The target is a DUF5615 domain-containing protein from the Bacteroidota/Chlorobiota group: MSDPVCFYLDEHIPSAVAEGLCNRGVEVVMLSEAEMLGARDEEHLDFARRKGYVVVSHDDDFLRLMAEGHSHSGLVYVPRERSIGEMIRGLRRLADVFVGEGTTGRVEFL

The starting design is a 65-residue minibinder: SPELKFYFFQELRRLKGDGPITFEWNDIEREFDSKAEFFVYSLNAFKDMSSEERKEFVEEFKKLQ

A model of the two together, with the target as the first chain:
Amino acid sequence: MSDPVCFYLDEHIPSAVAEGLCNRGVEVVMLSEAEMLGARDEEHLDFARRKGYVVVSHDDDFLRLMAEGHSHSGLVYVPRERSIGEMIRGLRRLADVFVGEGTTGRVEFL
Amino acid sequence: SPELKFYFFQELRRLKGDGPITFEWNDIEREFDSKAEFFVYSLNAFKDMSSEERKEFVEEFKKLQ
């Protein structure tokens, strides 16, 4: 009954991460694919919330928006020093965890 | 409350350096490699806290300054 997770990757996450996740059966949407290029962070967060997507980003601004009380369907904050392999493995693992637990309001540090 | 979370975020941003941060809460000492890691931990911890506990948590953080 659990819906699969879909990650919403900001454009600073290398496309190789998206490719690696897709190859492993994880749904992924790039920000550029959602026709949201140039949109503000608040608009990205709201779009992801409406779709039930988990935002994946290096950007502190998403943390700030959460501190300000904005609703969301999940955020994975990724430190910039994470390698492509580390991101793929970590997000793949989180996808499995999320299937059974839901993602609303959830914040993870990768 | 959003106001406390935002206040905490601002105070954390003012702390010199990006880490590591060592913080003791409820007799458990934890170490965080960065401010972002600590903030995410704190947001998740707040979910199980009363308003008063959250304020105490932030006040304990400020003693690190």
């Amino acid at each position: 009954m659990s819906d699969p997770v879909c990650f919403y990757l900001d454009e600073h996450i290398p496309s190789a991460v998206a490719e690696g996740l897709c190859n492993r059966g994880v749904e992924v949407v790039m920000l550029s694919e959602a026709e949201m290029l140039g949109a503000r962070d608040e608009e990205h967060l709201d779009f992801a919330r409406r779709k039930g997507y988990v935002v994946v980003s290096h950007d502190d601004d998403f943390l700030r928006l959460m501190a300000e009380g904005h609703s969301h369907s999940g955020l994975v904050y990724v430190p910039r020093e994470r390698s492509i392999g580390e991101m793929i493995r970590g997000l793949r693992r989180l996808a499995d965890v999320f299937v059974g637990e839901g993602t609303t309001g959830r914040v993870e540090f990768l | 409350s959003p106001e406390l979370k935002f206040y905490f975020f601002q105070e954390l941003r003012r702390l010199k350096g990006d880490g590591p941060i060592t913080f003791e809460w409820n007799d458990i000492e934890r170490e965080f490699d960065s401010k972002a890691e600590f903030f995410v931990y704190s947001l998740n911890a707040f979910k199980d806290m009363s308003s008063e506990e959250r304020k105490e948590f932030v006040e304990e953080f400020k003693k690190l300054q």

The site on the target combines a helical patch (D60, L63, R64, M66, A67, E68), strand residues (Y77, V107, E108, F109) and a loop (G105, R106). Helix 1 of the binder lays F6 and F9 against the helical patch. Helix 2 spans the patch and the strands with A36, E37, F39 and V40, while its N44 and K47 hydrogen-bond to the target backbone. All structures here are predicted, and every change in binding is a computational model's estimate, not a measurement. Each variant is built on and compared with the best design so far, called the parent sequence.

The first variant combines F6K, F9K and A36Y, and it underperforms badly in silico. In the parent sequence, the two phenylalanines cover target L63, R64, A67 and E68, and binder A36 rests on target Y77. The variant cannot be placed reliably on the target. Lost aromatic packing or crowding at position 36 could each be responsible.

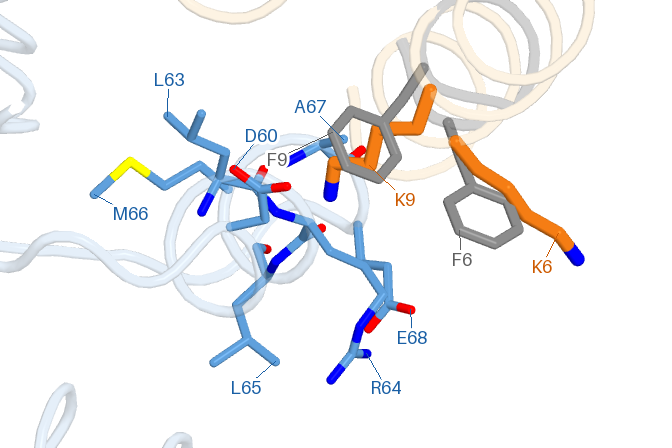
F9K and F6K overlaid on the parent pose near target L63, R64, A67 and E68, with old side chains gray, new ones orange and target residues blue. These views use one predicted model apiece and draw its polar contacts as dashes; a bond that most other predictions lack is treated as absent in the text.

P2I, at the start of helix 1, outperforms the parent sequence in silico and is carried forward. The proline touches target G69, whereas the isoleucine has no lasting partner. Elsewhere, binder L43 gains target M66, binder R13 settles against target R64 despite their like charges, and binder F9 loses target L63 and R64. The benefit seems indirect, perhaps a shift in how the helices sit.

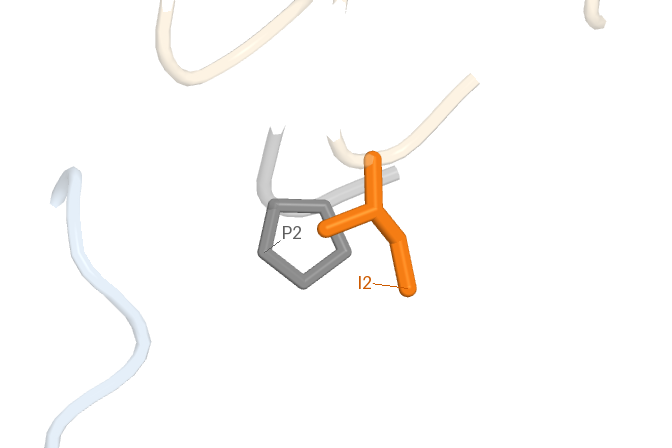
P2I, with the old binder overlaid on the new pose and no target residue near enough to draw.

With I2S, K5L and F6I together, the design again outperforms in silico, and all three swaps stay. Binder S2 only grazes target A67, E68 and G69. L5 keeps the lysine's contact with target A67, and I6 keeps the phenylalanine's with A67 and E68. Binder F9 moves from target A67 back to L63 and R64, and binder R13 leaves R64. Leucine plausibly suits the alanine methyl, and separating the arginines may help, but no single swap can be credited.

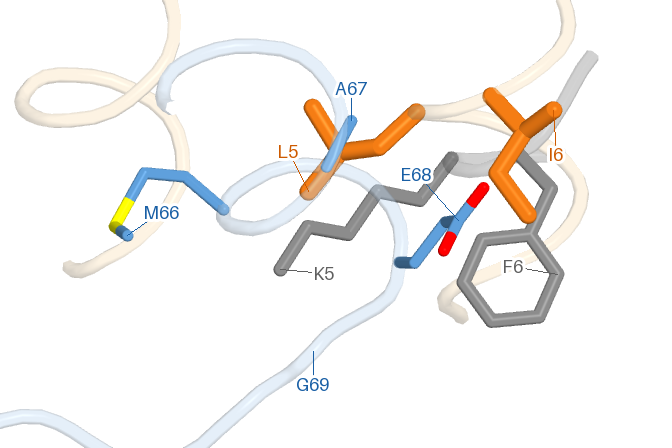
F6I and K5L beside target M66, A67, E68 and G69.

F9Y with D27G outperforms in silico and becomes the parent sequence. The tyrosine holds the ring's contacts with target L63 and R64 and adds A67. Position 27 lies in a binder loop and has no stable target contact as either residue. Broader coverage of the helical patch is the visible explanation, although the glycine could contribute through the fold.

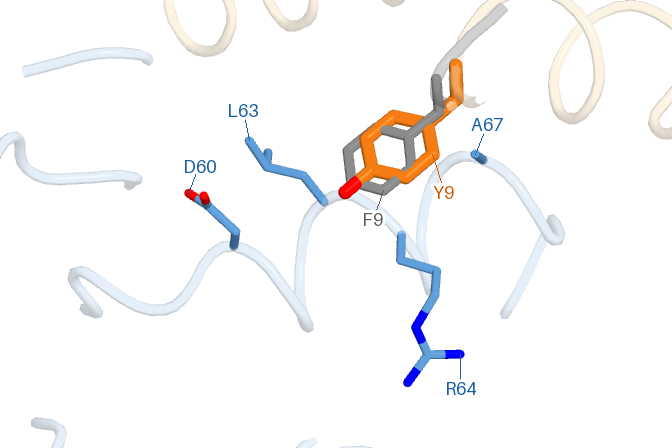
F9Y among target D60, L63, R64 and A67.

Two glutamates in helix 2, A36E and N44E, make a variant that underperforms by a wide margin in silico. No dependable complex is predicted. Binder A36 offers target Y77 a small nonpolar surface, and binder N44 hydrogen-bonds to the backbone of target V107. Glutamate brings bulk and charge to the first spot and cannot donate a hydrogen bond at the second, and either may matter.

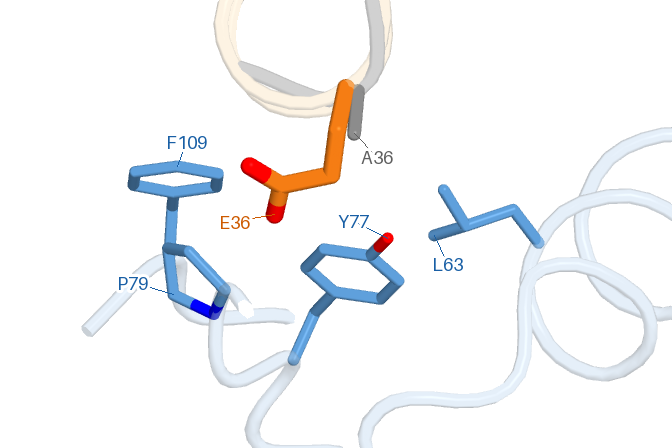
A36E overlaid on the parent pose near target L63, Y77, P79 and F109.

N44L with K47T also falls far short of the parent sequence in silico. The original side chains bond to the backbone of target V107 and G105. Leucine has no polar group to offer, and threonine is probably too short to stand in for lysine. The variant's placement is uncertain, consistent with at least one of these bonds helping to position helix 2.

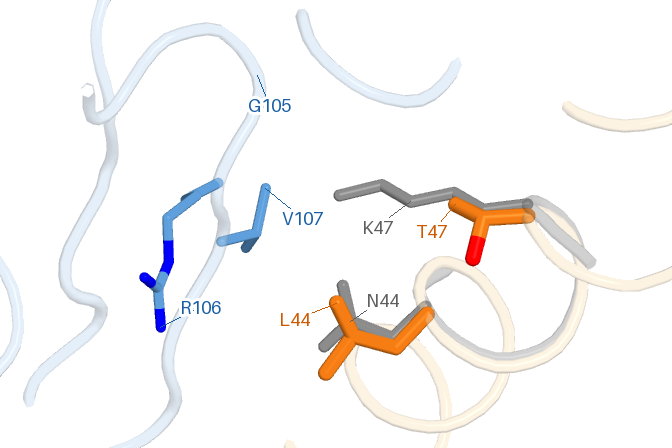
K47T and N44L overlaid on the parent pose beside target G105, R106 and V107.

Pairing Y9N with K47E underperforms severely in silico and leaves no trustworthy binding geometry. Asparagine lacks the ring that spreads over target L63, R64 and A67. Glutamate replaces the amine that bonds to the backbone of target G105 with a group that can only accept hydrogen bonds. Both helices may therefore lose a hold at once.

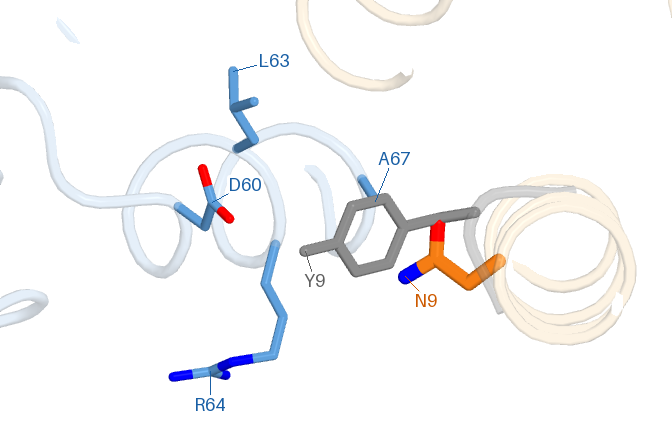
Y9N overlaid on the parent pose near target D60, L63, R64 and A67.

I6F with S51D outperforms the parent sequence in silico, and both swaps are kept. The restored phenylalanine touches the same target residues as isoleucine, A67 and E68. Position 51, in binder helix 3, has no persistent target contact before or after. The contacts do not explain the gain or show which swap supplies it.

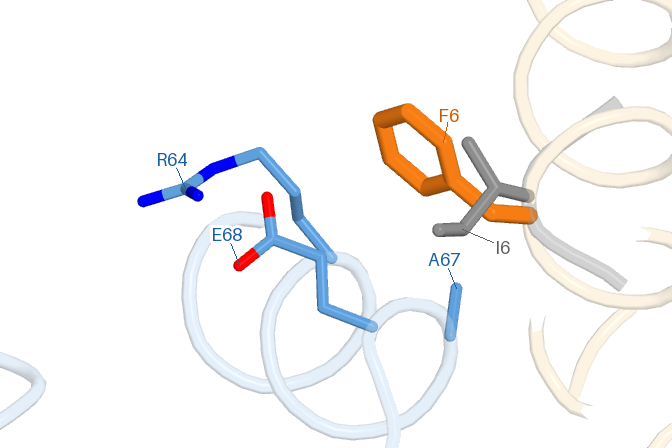
I6F against target R64, A67 and E68.

The variant carrying F6N and A36L underperforms heavily in silico. Binder N6 only brushes target A67 and E68, where the ring sits closely, and binder Y9 loses target L63. L36 keeps the alanine's contact with target Y77 and also reaches D60. Looser packing along helix 1 is a possible cost, as is a larger nonpolar group beside a target carboxylate.

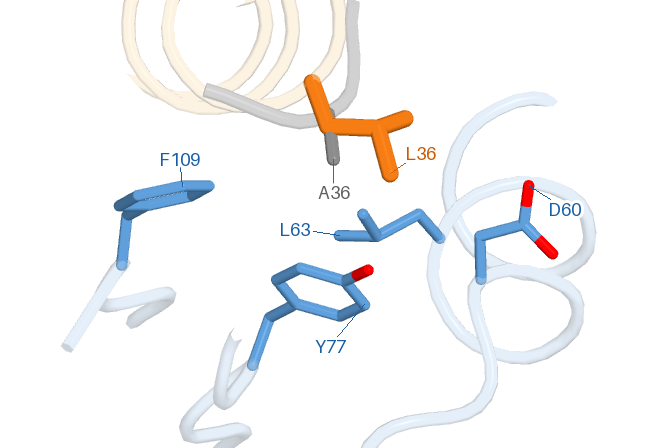
A36L among target D60, L63, Y77 and F109.

Swapping two neighbors in helix 2, A36M and E37D, gives a design that greatly underperforms in silico. The parent residues lie against target Y77 and F109 respectively, and the variant finds no convincing fit. Methionine may need more room than there is, while aspartate offers the F109 ring one methylene fewer than glutamate.

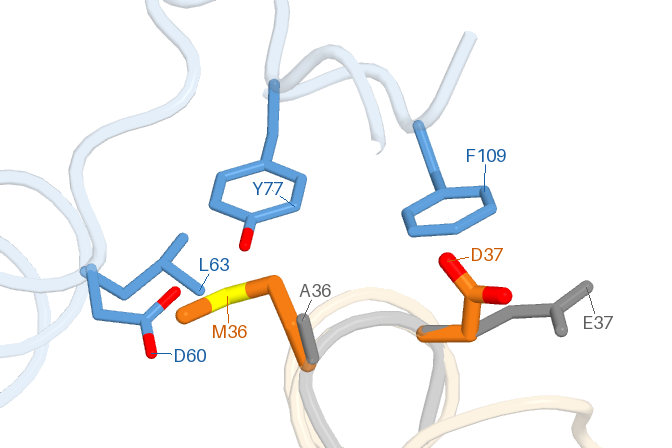
A36M and E37D overlaid on the parent pose near target D60, L63, Y77 and F109.

E37Y on its own underperforms sharply in silico. Tyrosine contacts target F109 just as glutamate does, so the contacts leave the loss unexplained. The single swap does show that position 37 is sensitive, and that setting an aromatic ring beside another is no guarantee of better predicted binding.

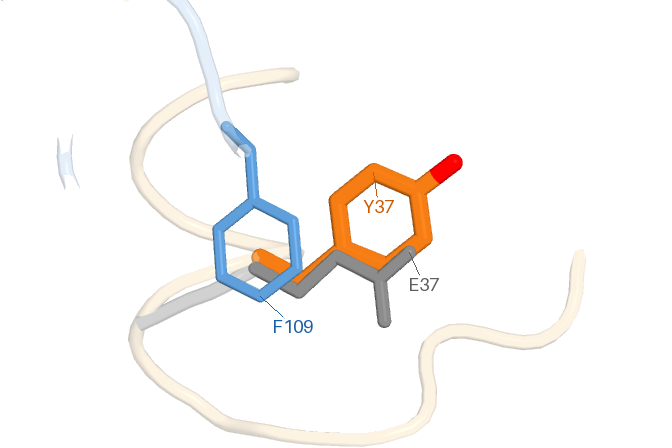
E37Y next to target F109.

Y9K combined with K47T lands far below the parent sequence in silico, with no well-defined complex. Lysine at position 9 replaces ring packing on target L63, R64 and A67 with a flexible positive chain that R64 might repel. Threonine probably gives up the bond to target G105. K47T has now appeared in two poor variants, each time with a partner that could explain the result.

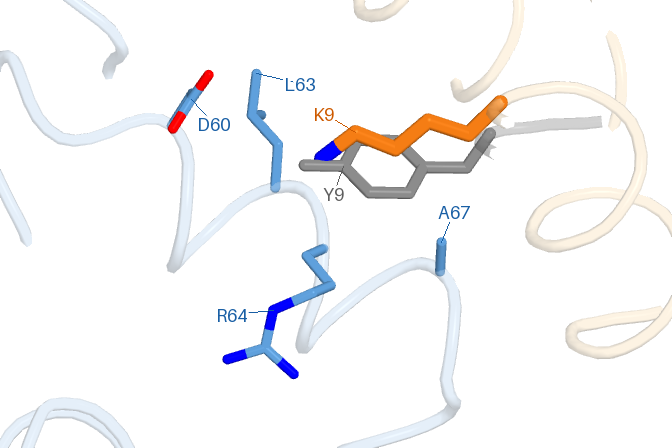
Y9K near target D60, L63, R64 and A67.

The single swap V40M underperforms drastically in silico. Binder V40 sits on the target strand, against V107, E108 and F109, and with methionine the binder can no longer be positioned with confidence. Both residues are nonpolar, so shape is the likely issue: a compact, branched side chain seems to fit where a long one does not.

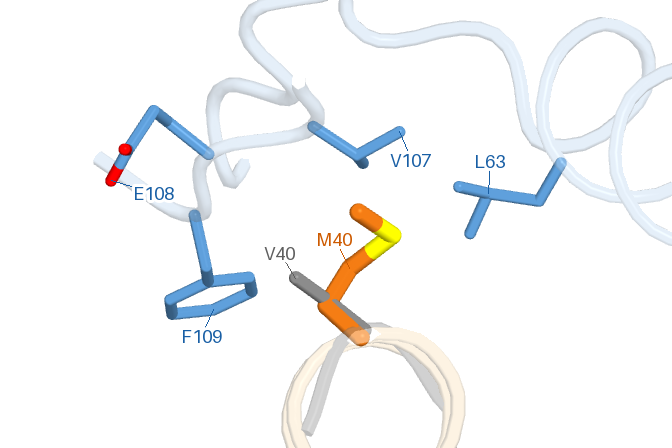
V40M overlaid on the parent pose by target L63, V107, E108 and F109.

Together, Y9F, E37H and F39Y underperform by a large margin in silico. Binder positions 9 and 39 both keep target L63 but lose A67, and H37 stays against target F109. Binder F6 also loses target A67 and binder L43 loses target M66, although V40 picks up target L63. Uncovering A67 and M66 may be costly, but the change at the sensitive position 37 could matter as much.

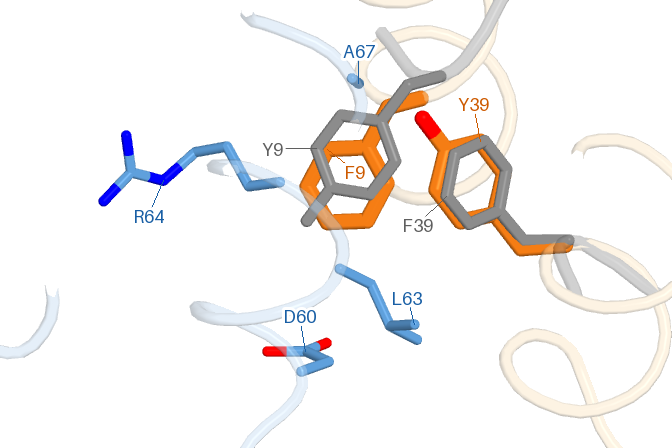
Y9F and F39Y beside target D60, L63, R64 and A67.

A variant with S34Y, F39V and N44W strongly underperforms in silico, and its binding mode is unresolved. In the parent sequence, loop residue S34 only skims target F109, while F39 lies on target L63 and A67. Valine would cover less of that surface, and tryptophan is unlikely to reproduce the small asparagine's bond to the backbone of target V107. The three effects cannot be separated.

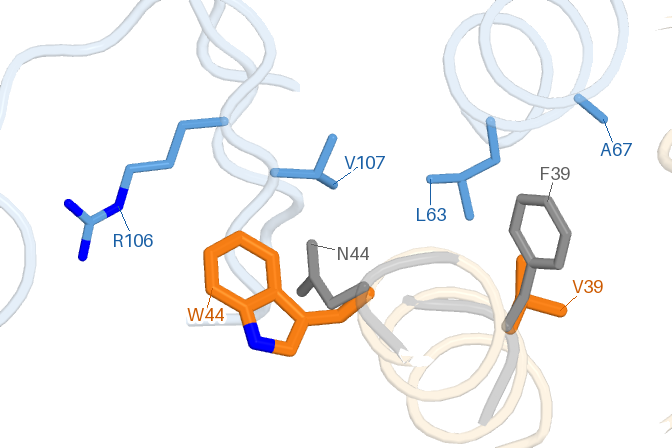
N44W and F39V overlaid on the parent pose near target L63, A67, R106 and V107.

R13K with V40N performs far worse in silico and yields no reliable complex. Binder R13 has no consistent target partner in the parent sequence, and lysine preserves its charge. Suspicion falls mainly on V40N, which would put a polar amide where valine meets target V107, E108 and F109, though this pair does not isolate it.

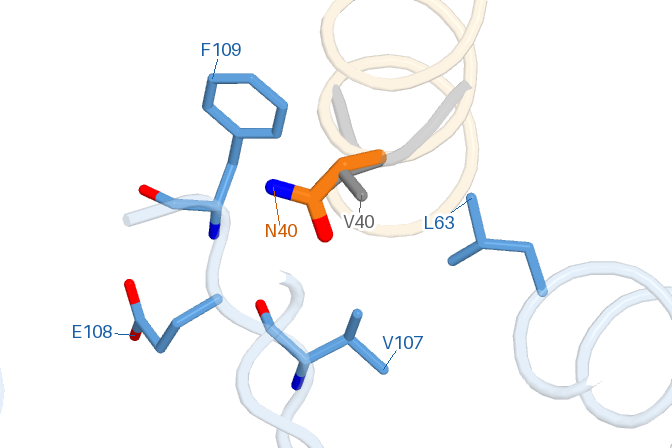
V40N overlaid on the parent pose by target L63, V107, E108 and F109.

F6E plus E37A underperforms steeply in silico. Position 6 trades its packing on target A67 and E68 for a negative charge close to E68, which is probably repulsive. Alanine at position 37 still touches target F109, but E37Y has already shown that keeping this contact is not enough. Either swap may carry the loss.

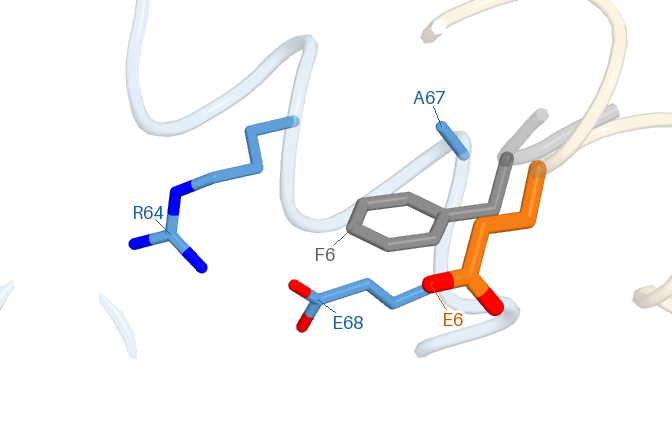
F6E near target R64, A67 and E68.

F6K alone roughly ties with the parent sequence in silico and is not carried forward. The lysine loses target A67 but still lies against E68. Its positive charge may compensate for the missing ring, although no salt bridge is seen. This suggests that F9K or A36Y drives the loss in the first variant, with the caveat that the parent sequence has since changed.

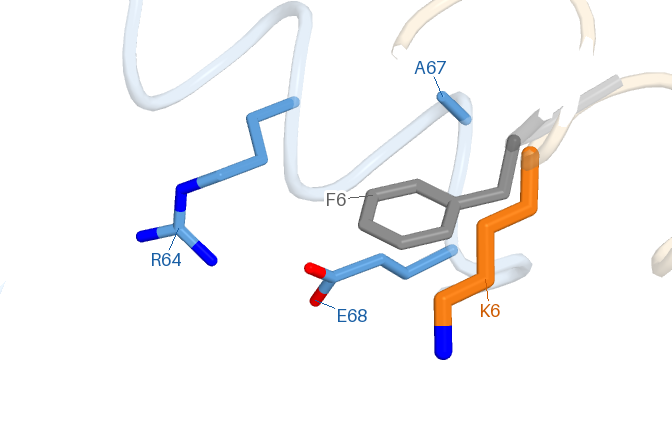
F6K near target R64, A67 and E68.

With S2D, Y9F and E37P, the design underperforms severely in silico and has no credible placement. Binder S2 makes only glancing contact with target A67, and aspartate would add negative charge in the vicinity of target E68. Y9F removes the hydroxyl from the ring that covers target L63, R64 and A67. Proline replaces the glutamate against target F109 and may reshape the early part of helix 2. Any of these could contribute.

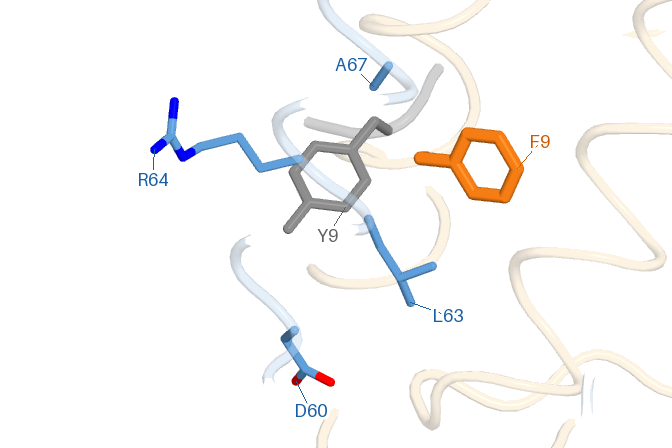
Y9F overlaid on the parent pose near target D60, L63, R64 and A67.

The best design overall is the variant made with I6F and S51D. It far outperforms the starting design in silico and differs from it by P2S, K5L, F9Y, D27G and S51D.

Its sequence is: SSELLFYFYQELRRLKGDGPITFEWNGIEREFDSKAEFFVYSLNAFKDMSDEERKEFVEEFKKLQ

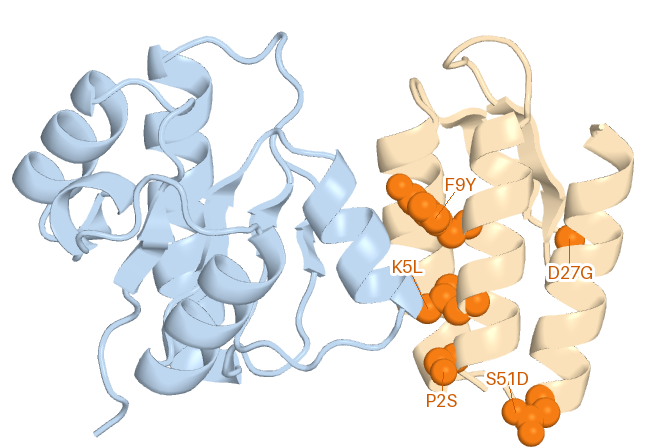
The whole final complex, with the target pale blue, the binder pale orange and side chains that differ from the start as orange spheres.

The predictions favor a binder that covers the target's helical patch with nonpolar and aromatic side chains. In the confidently modelled final interface, binder L5, F6, Y9 and F39 surround target A67, Y9 and F39 also cover L63, and binder L43 bridges target M66 and V107. Position 9 appears to want a ring, with tyrosine in the best design. Position 6 is more flexible: phenylalanine and lysine do about equally well beside target E68, whereas variants that include glutamate or asparagine there fare poorly.

Along the target's strands and loop, the predictions favor keeping helix 2 as it is. That means a small alanine at 36 against target Y77, glutamate at 37 against F109, a compact valine at 40 on V107 to F109, and the hydrogen-bond donors N44 and K47 for the backbone of target V107 and G105. The clearest swaps to avoid are E37Y and V40M, each of which greatly weakens predicted binding by itself. Bulk at 36, a polar residue at 40, loss of the ring at 9 or 39, and replacement of either backbone partner also look unfavorable, though that evidence comes only from combined swaps.